Designing a nanobody against a Nematocida dynein light chain

The target was axonemal dynein light chain 4 from Nematocida: MADPGTADELQDKKIEVLIKDVPEDVQTEVADICMAAPNIGDYRKYSKLIRDTLDSKFGKGWNVIMGESFAGSCSVAKNGILQIRITGTLILVFKSCSIIKESTK

The starting nanobody, numbered sequentially along its chain, was: QVQLVESGGGLVQAGGSLRLSCAASGSIDIIIKMGWYRQAPGKQRELVAAIRANGRINYADSVKGRFTLSRDNAKNTVYLQMNSLKPEDTAVYYCNVRSAREYWGQGTQVTVSS

All structures and outcomes here are computational predictions, and none has been tested experimentally.

Trial 1. We begin with I32R and R52N, whose predicted effect was strongly negative. Both binder residues had met the target's D32: I32, in CDR1, by packing, and R52, in CDR2, through a salt bridge. The variant had no reliable pose. Asparagine cannot form that bridge, and a new arginine nearby apparently did not compensate. The starting design remained the incumbent, our best so far.

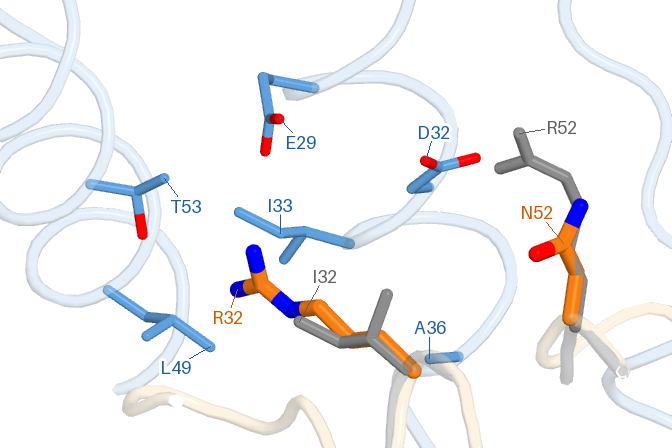
I32R and R52N on the earlier design's pose near target E29, D32 and I33, with old side chains gray, new ones orange and target residues blue. Dashes in these pictures mark polar contacts in a single prediction; the text counts only contacts that most of the models share.

Trial 2. R52K came with A53V, both in CDR2, and the predicted effect was sharply negative. The model could not place this variant with confidence. Lysine kept the charge that had paired with target D32, so suspicion fell on the branched valine, where a small alanine had rested against target A36. The pair could not settle that question.

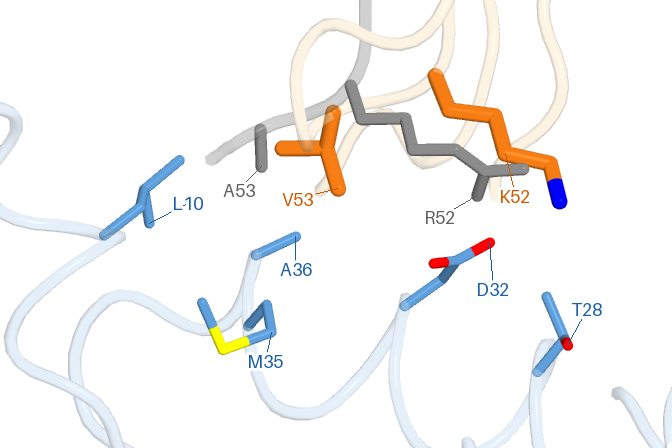
A53V and R52K beside target D32, M35 and A36.

Trial 3. For I31Y with A53S, the predicted effect was strongly negative. The binder's I31, in CDR1, had only grazed target A36, while A53 packed against it. One mutation added a large ring and the other a hydroxyl beside that small nonpolar residue, and either might explain why no dependable pose emerged.

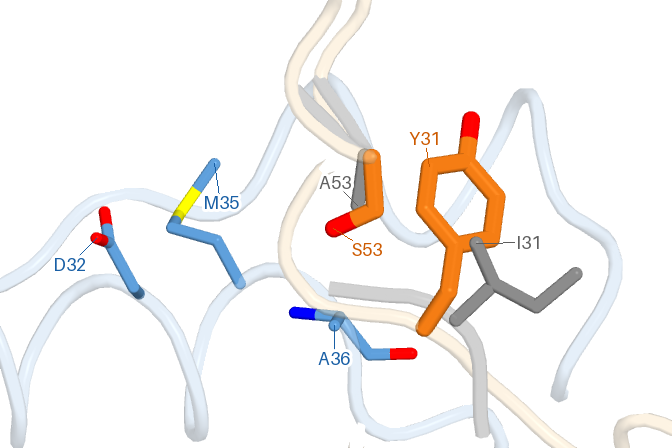
A53S and I31Y on the earlier design's pose, near target D32, M35 and A36.

Trial 4. K33E, R52K and A100P together had a positive predicted effect. In CDR3, A100 had only brushed target L49, whereas proline packed against target I33, L49 and T53. The pose shifted, bringing the binder's I30 and I32 onto target I33 too. K52 kept the bridge to target D32, and CDR1 position 33 had no lasting contact before or after. Proline's nonpolar ring plausibly suited this largely hydrophobic patch, though it was not tested alone. All three mutations went into the new incumbent.

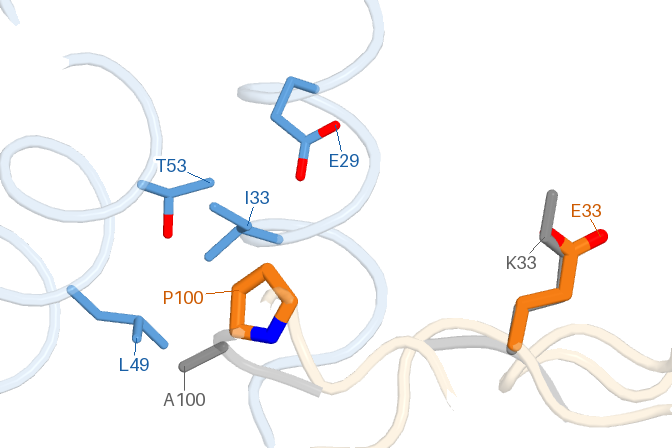
A100P and K33E near target E29, I33, L49 and T53, with the old binder laid onto the variant's pose.

Trial 5. Next came D29E, R98T and P100Y, with a heavily negative predicted effect. In the incumbent, CDR1's D29 had lightly touched target K45, and CDR3's R98 had bridged to target E29 and D32, despite lying near the target's positive K57. Threonine gave up that charge, and tyrosine put a much larger ring in proline's place. Either could have cost the variant a credible pose.

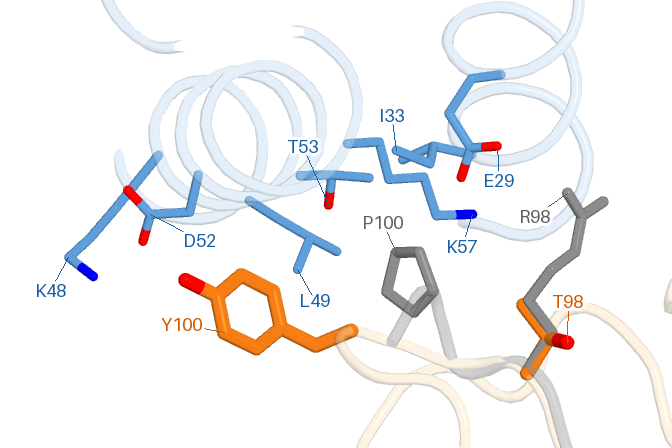
P100Y and R98T on the earlier design's pose, near target E29, I33, L49, T53 and K57.

Trial 6. D29E was paired with I32L, and the predicted effect was strongly negative. Both mutations were conservative, yet the placement became unreliable. The binder's D29 had had little contact with target K45, while I32 had packed on target D32 and I33. Leucine branches farther from the backbone and may have fitted differently, but the contacts did not explain so large a loss.

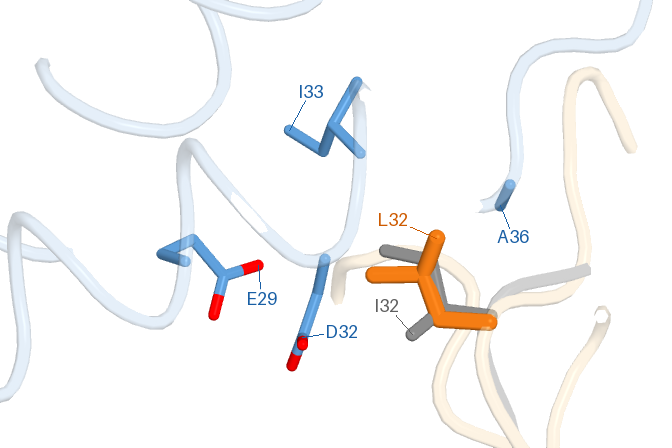
I32L beside target E29, D32, I33 and A36.

Trial 7. With E33K and A53S, the predicted effect was essentially neutral, and the incumbent stayed. Neither glutamate nor lysine at binder position 33 held a steady contact, and serine packed on target A36 as alanine had. Looking back, this suggested that K33E had contributed little in trial 4, and that I31Y was the likelier problem in trial 3, although the background differed.

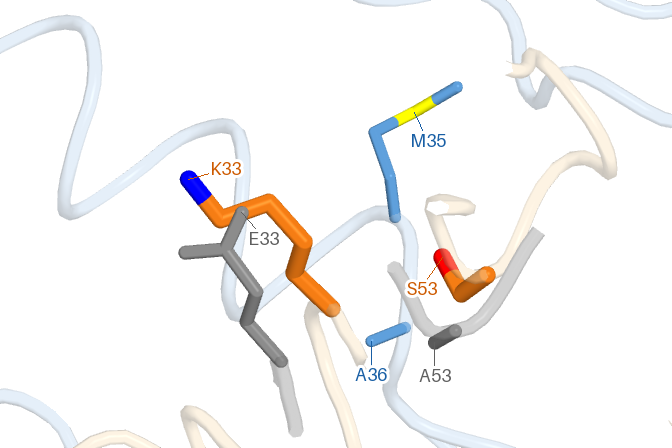
A53S and E33K, shown with target M35 and A36.

Trial 8. The predicted effect of I31T, R98L and R101Y was strongly negative. The binder's I31 had hardly met target A36, and R101, in CDR3, had no stable partner. That left R98 as the main suspect for the lack of a trustworthy pose, since leucine could not replace its salt bridges to target E29 and D32.

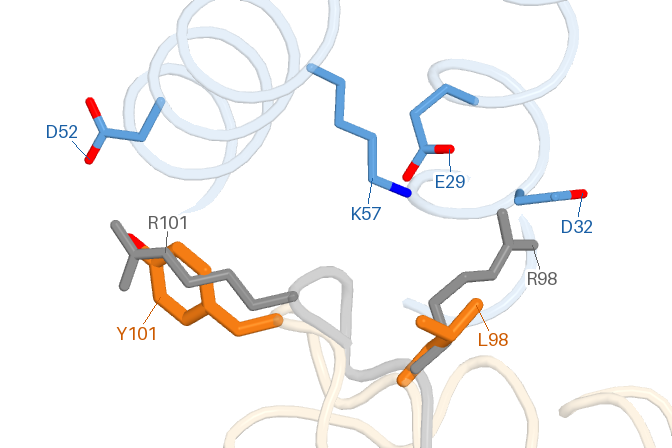
R98L and R101Y on the earlier design's pose, near target E29, D32, D52 and K57.

Trial 9. D29Q and I32K gave a steeply negative predicted effect, with no convincing pose. Glutamine removed the binder's negative charge near target K45, and lysine replaced the isoleucine packed on target D32 and I33. You might expect lysine to suit the aspartate, but as in trial 1, a positive charge here did not rescue the variant. The site may have needed nonpolar surface more.

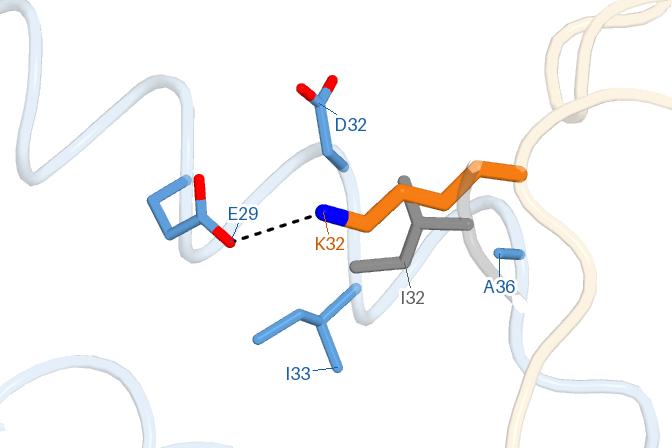
I32K beside target E29, D32, I33 and A36.

Trial 10. When I32P, K52S and R98L were combined, the predicted effect was strongly negative. The binder lost both positive side chains that had bridged to target E29 and D32, while proline replaced the packing isoleucine and constrained the CDR1 backbone. No reliable pose remained, and the blame could not be divided.

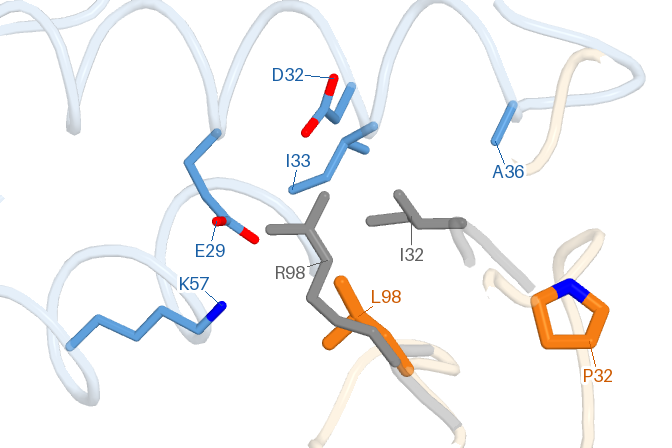
I32P and R98L on the earlier design's pose, near target E29, D32, I33 and K57.

Trial 11. I32L, this time with P100D, had a severely negative predicted effect. The binder's I32 and P100 had both packed on target I33, with P100 also covering target L49 and T53. Burying an aspartate against such a surface is usually costly, which could explain the uncertain placement. But leucine had also figured in trial 6, so it remained a suspect.

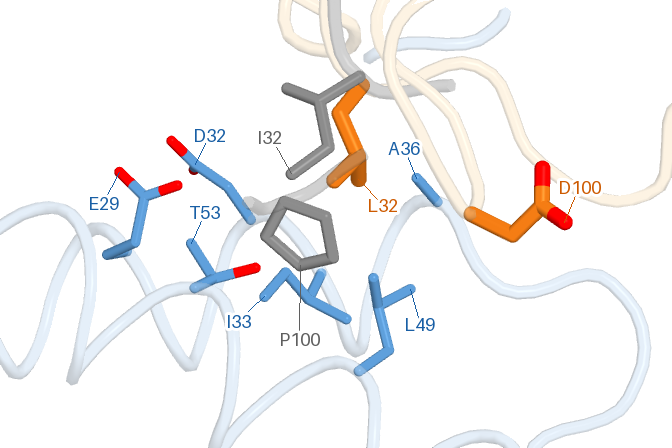
I32L and P100D near target D32, I33, L49 and T53.

Trial 12. For A53G and P100A, the predicted effect was negative. Glycine scarcely reached target A36, and alanine kept only a faint touch on target L49. As the pose shifted, the binder's I30 and I32 left target I33, and R98 lost its bridge to target D32. New packing by I30 on target A37 and P38, and by K52 on target D32, apparently did not compensate. This largely reversed the contact gains of trial 4, supporting a role for proline, though glycine may have shared the blame.

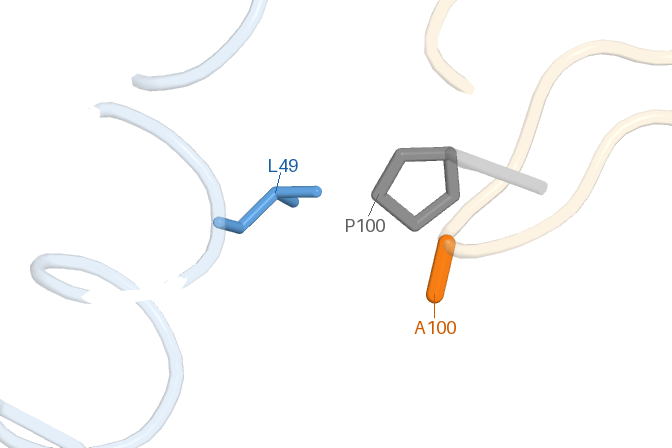
P100A beside target L49, with the old binder laid onto the variant's pose.

Trial 13. D29N and P100N produced a strongly negative predicted effect, and the model found no secure placement. The first removed a charge near target K45. The second put a polar amide where proline had lain against target I33, L49 and T53, and probably freed the loop as well. That made position 100 the likelier cause.

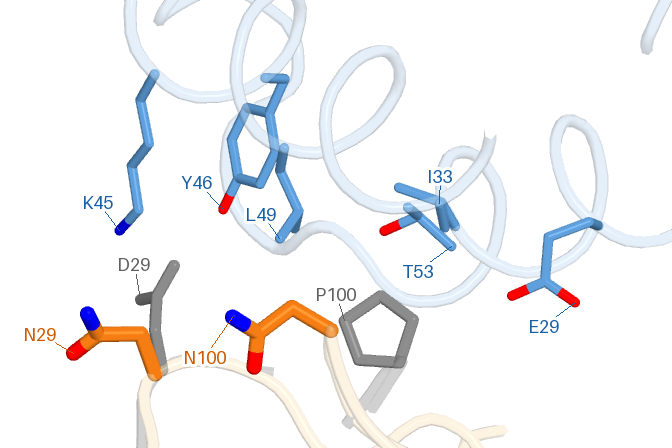
P100N and D29N on the earlier design's pose, near target I33, K45, L49 and T53.

Trial 14. I32Y and R101G had a strongly positive predicted effect. Where isoleucine had packed on target D32 and I33, tyrosine also reached target L49 and E29, and hydrogen-bonded to E29. Binder position 101 had no steady contact either way. The pose shifted: the binder's K52 gained a bridge to target E29, and its E33 gained one to target K57, while also approaching the like-charged E29. The binder's I30 left target I33 and L49, and A53 eased off target A36. A ring tipped with a hydroxyl plausibly suited this partly nonpolar, partly acidic site, although glycine may have helped by loosening CDR3. Both mutations were carried into the new incumbent.

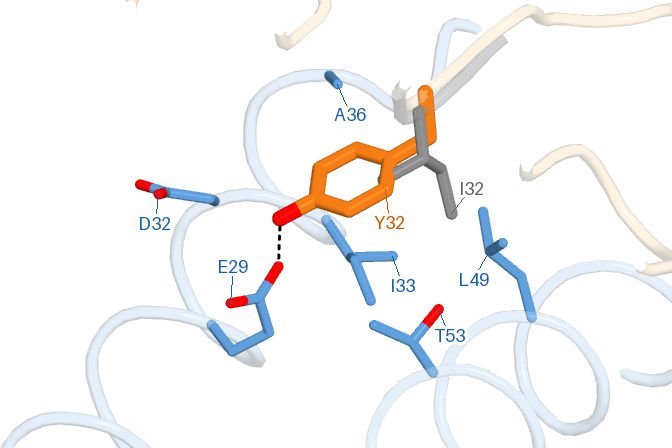
I32Y among target E29, D32, I33 and L49, with the old binder laid onto the variant's pose.

Trial 15. The combination of K52P, S99H and G101E had a sharply negative predicted effect. In CDR3, S99 had only skimmed target L49 and G101 had no regular partner, but K52 had bridged to both target E29 and D32. Losing that charge was the simplest explanation for the unreliable pose, though proline could also have distorted CDR2.

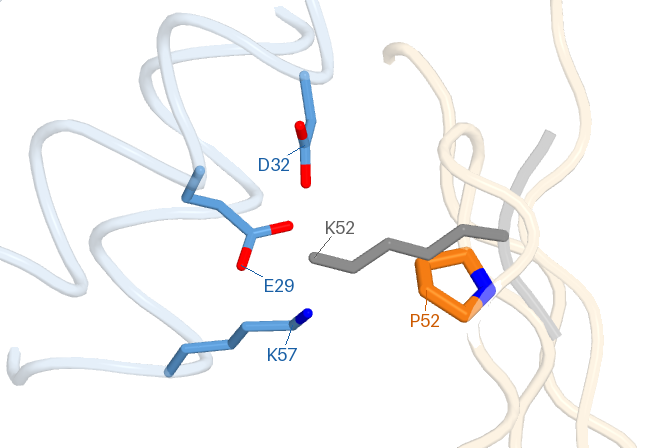
K52P on the earlier design's pose, near target E29, D32 and K57.

Trial 16. For Y32L, S99N and G101S, the predicted effect was strongly negative, with no dependable pose. The two CDR3 positions had offered little direct contact. Leucine, however, could neither make tyrosine's hydrogen bond to target E29 nor easily span the same surface out to target L49, so it was the probable cause.

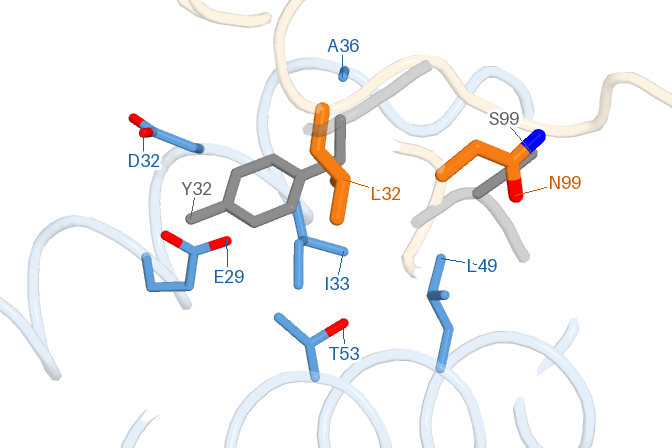
Y32L and S99N near target E29, D32, I33 and L49.

Trial 17. D29I, I30F and G101R gave a heavily negative predicted effect. In this incumbent, D29 had a salt bridge to target K45, which isoleucine could not make. Phenylalanine enlarged the CDR1 residue packed on target A36 and P38, and arginine undid the glycine from trial 14. Any of them might have left the placement uncertain.

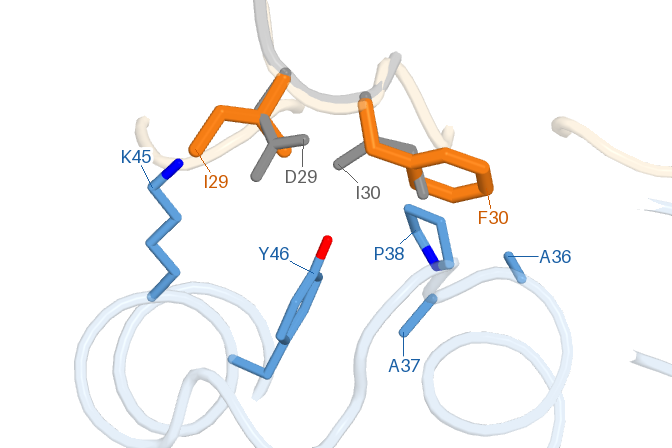
I30F and D29I on the earlier design's pose, near target A36, P38 and K45.

Trial 18. With I30F, A53M and G101F, the predicted effect was strongly negative. Here a pose survived. F30 kept target P38 and traded target A36 for Y46, M53 packed on target A36, and F101 reached target K48. The binder's R98 gained packing on target L49, while Y32 gained target A36 but stopped packing on target E29. The added bulk may have nudged tyrosine out of position, but the contacts did not clearly explain the loss. More packing did not make a better design.

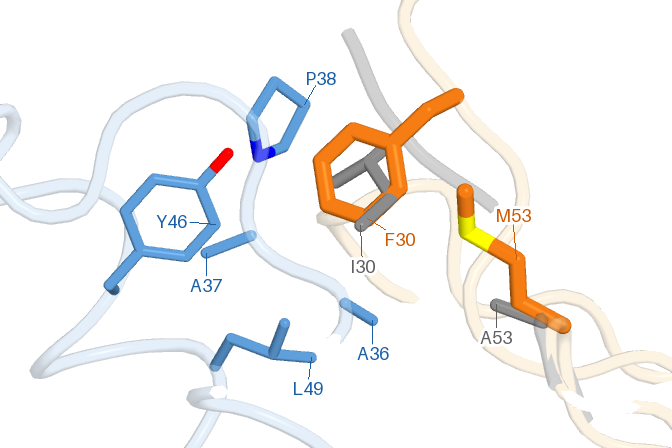
I30F and A53M near target A36, P38, Y46 and L49.

Trial 19. I30V, Y32M and P100I had a strongly negative predicted effect, and no credible pose was found. Valine shortened the side chain on target A36 and P38, methionine gave up tyrosine's ring and its hydrogen bond to target E29, and isoleucine replaced a proline that by then lay against target K45. Keeping all three positions hydrophobic was evidently not enough.

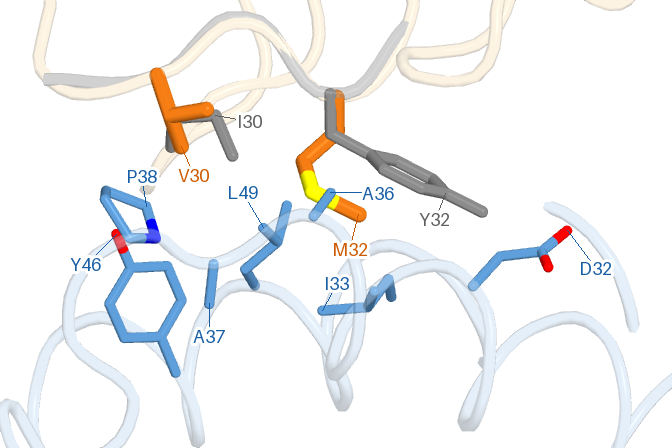
Y32M and I30V on the earlier design's pose, near target D32, I33, A36, P38 and L49.

The best design was therefore that of trial 14, carrying I32Y, K33E, R52K, A100P and R101G. It was predicted to be far better than the start, with a moderately confident interface.

Its sequence was: QVQLVESGGGLVQAGGSLRLSCAASGSIDIIYEMGWYRQAPGKQRELVAAIKANGRINYADSVKGRFTLSRDNAKNTVYLQMNSLKPEDTAVYYCNVRSPGEYWGQGTQVTVSS

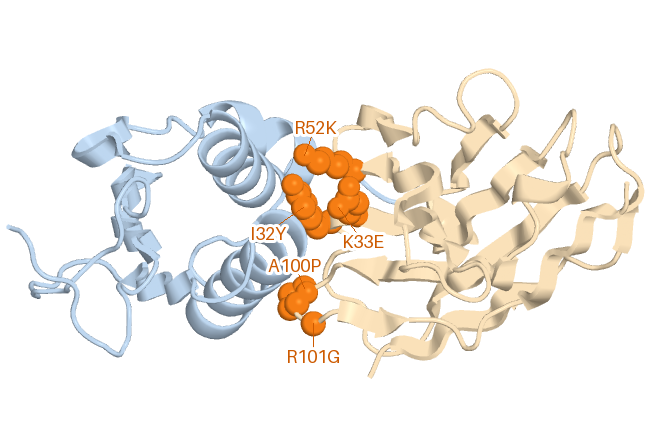
The whole final complex, with the target pale blue, the binder pale orange and side chains that differ from the start as orange spheres.

So what did this target want? Remembering that mutations always came in groups, the predictions favored tyrosine at binder position 32, packing across target E29, D32, I33 and L49 and hydrogen-bonding to E29. They favored a positive side chain at 52 for target E29 and D32, and arginine at 98, which ended up hydrogen-bonded to target S56 and packed on target K57. Around these sat a compact proline at 100 against target K45, isoleucine at 30 on target A36 and P38, and acids at 29 and 33 paired with target K45 and K57, respectively. Alanine or serine was tolerated at 53.

The predictions argued against removing the positive charge at 52 or 98, putting a charged or aliphatic side chain in place of the tyrosine, replacing the proline, or adding bulk around target A36. They favored nonpolar packing on the target's helices, flanked by well-matched charges.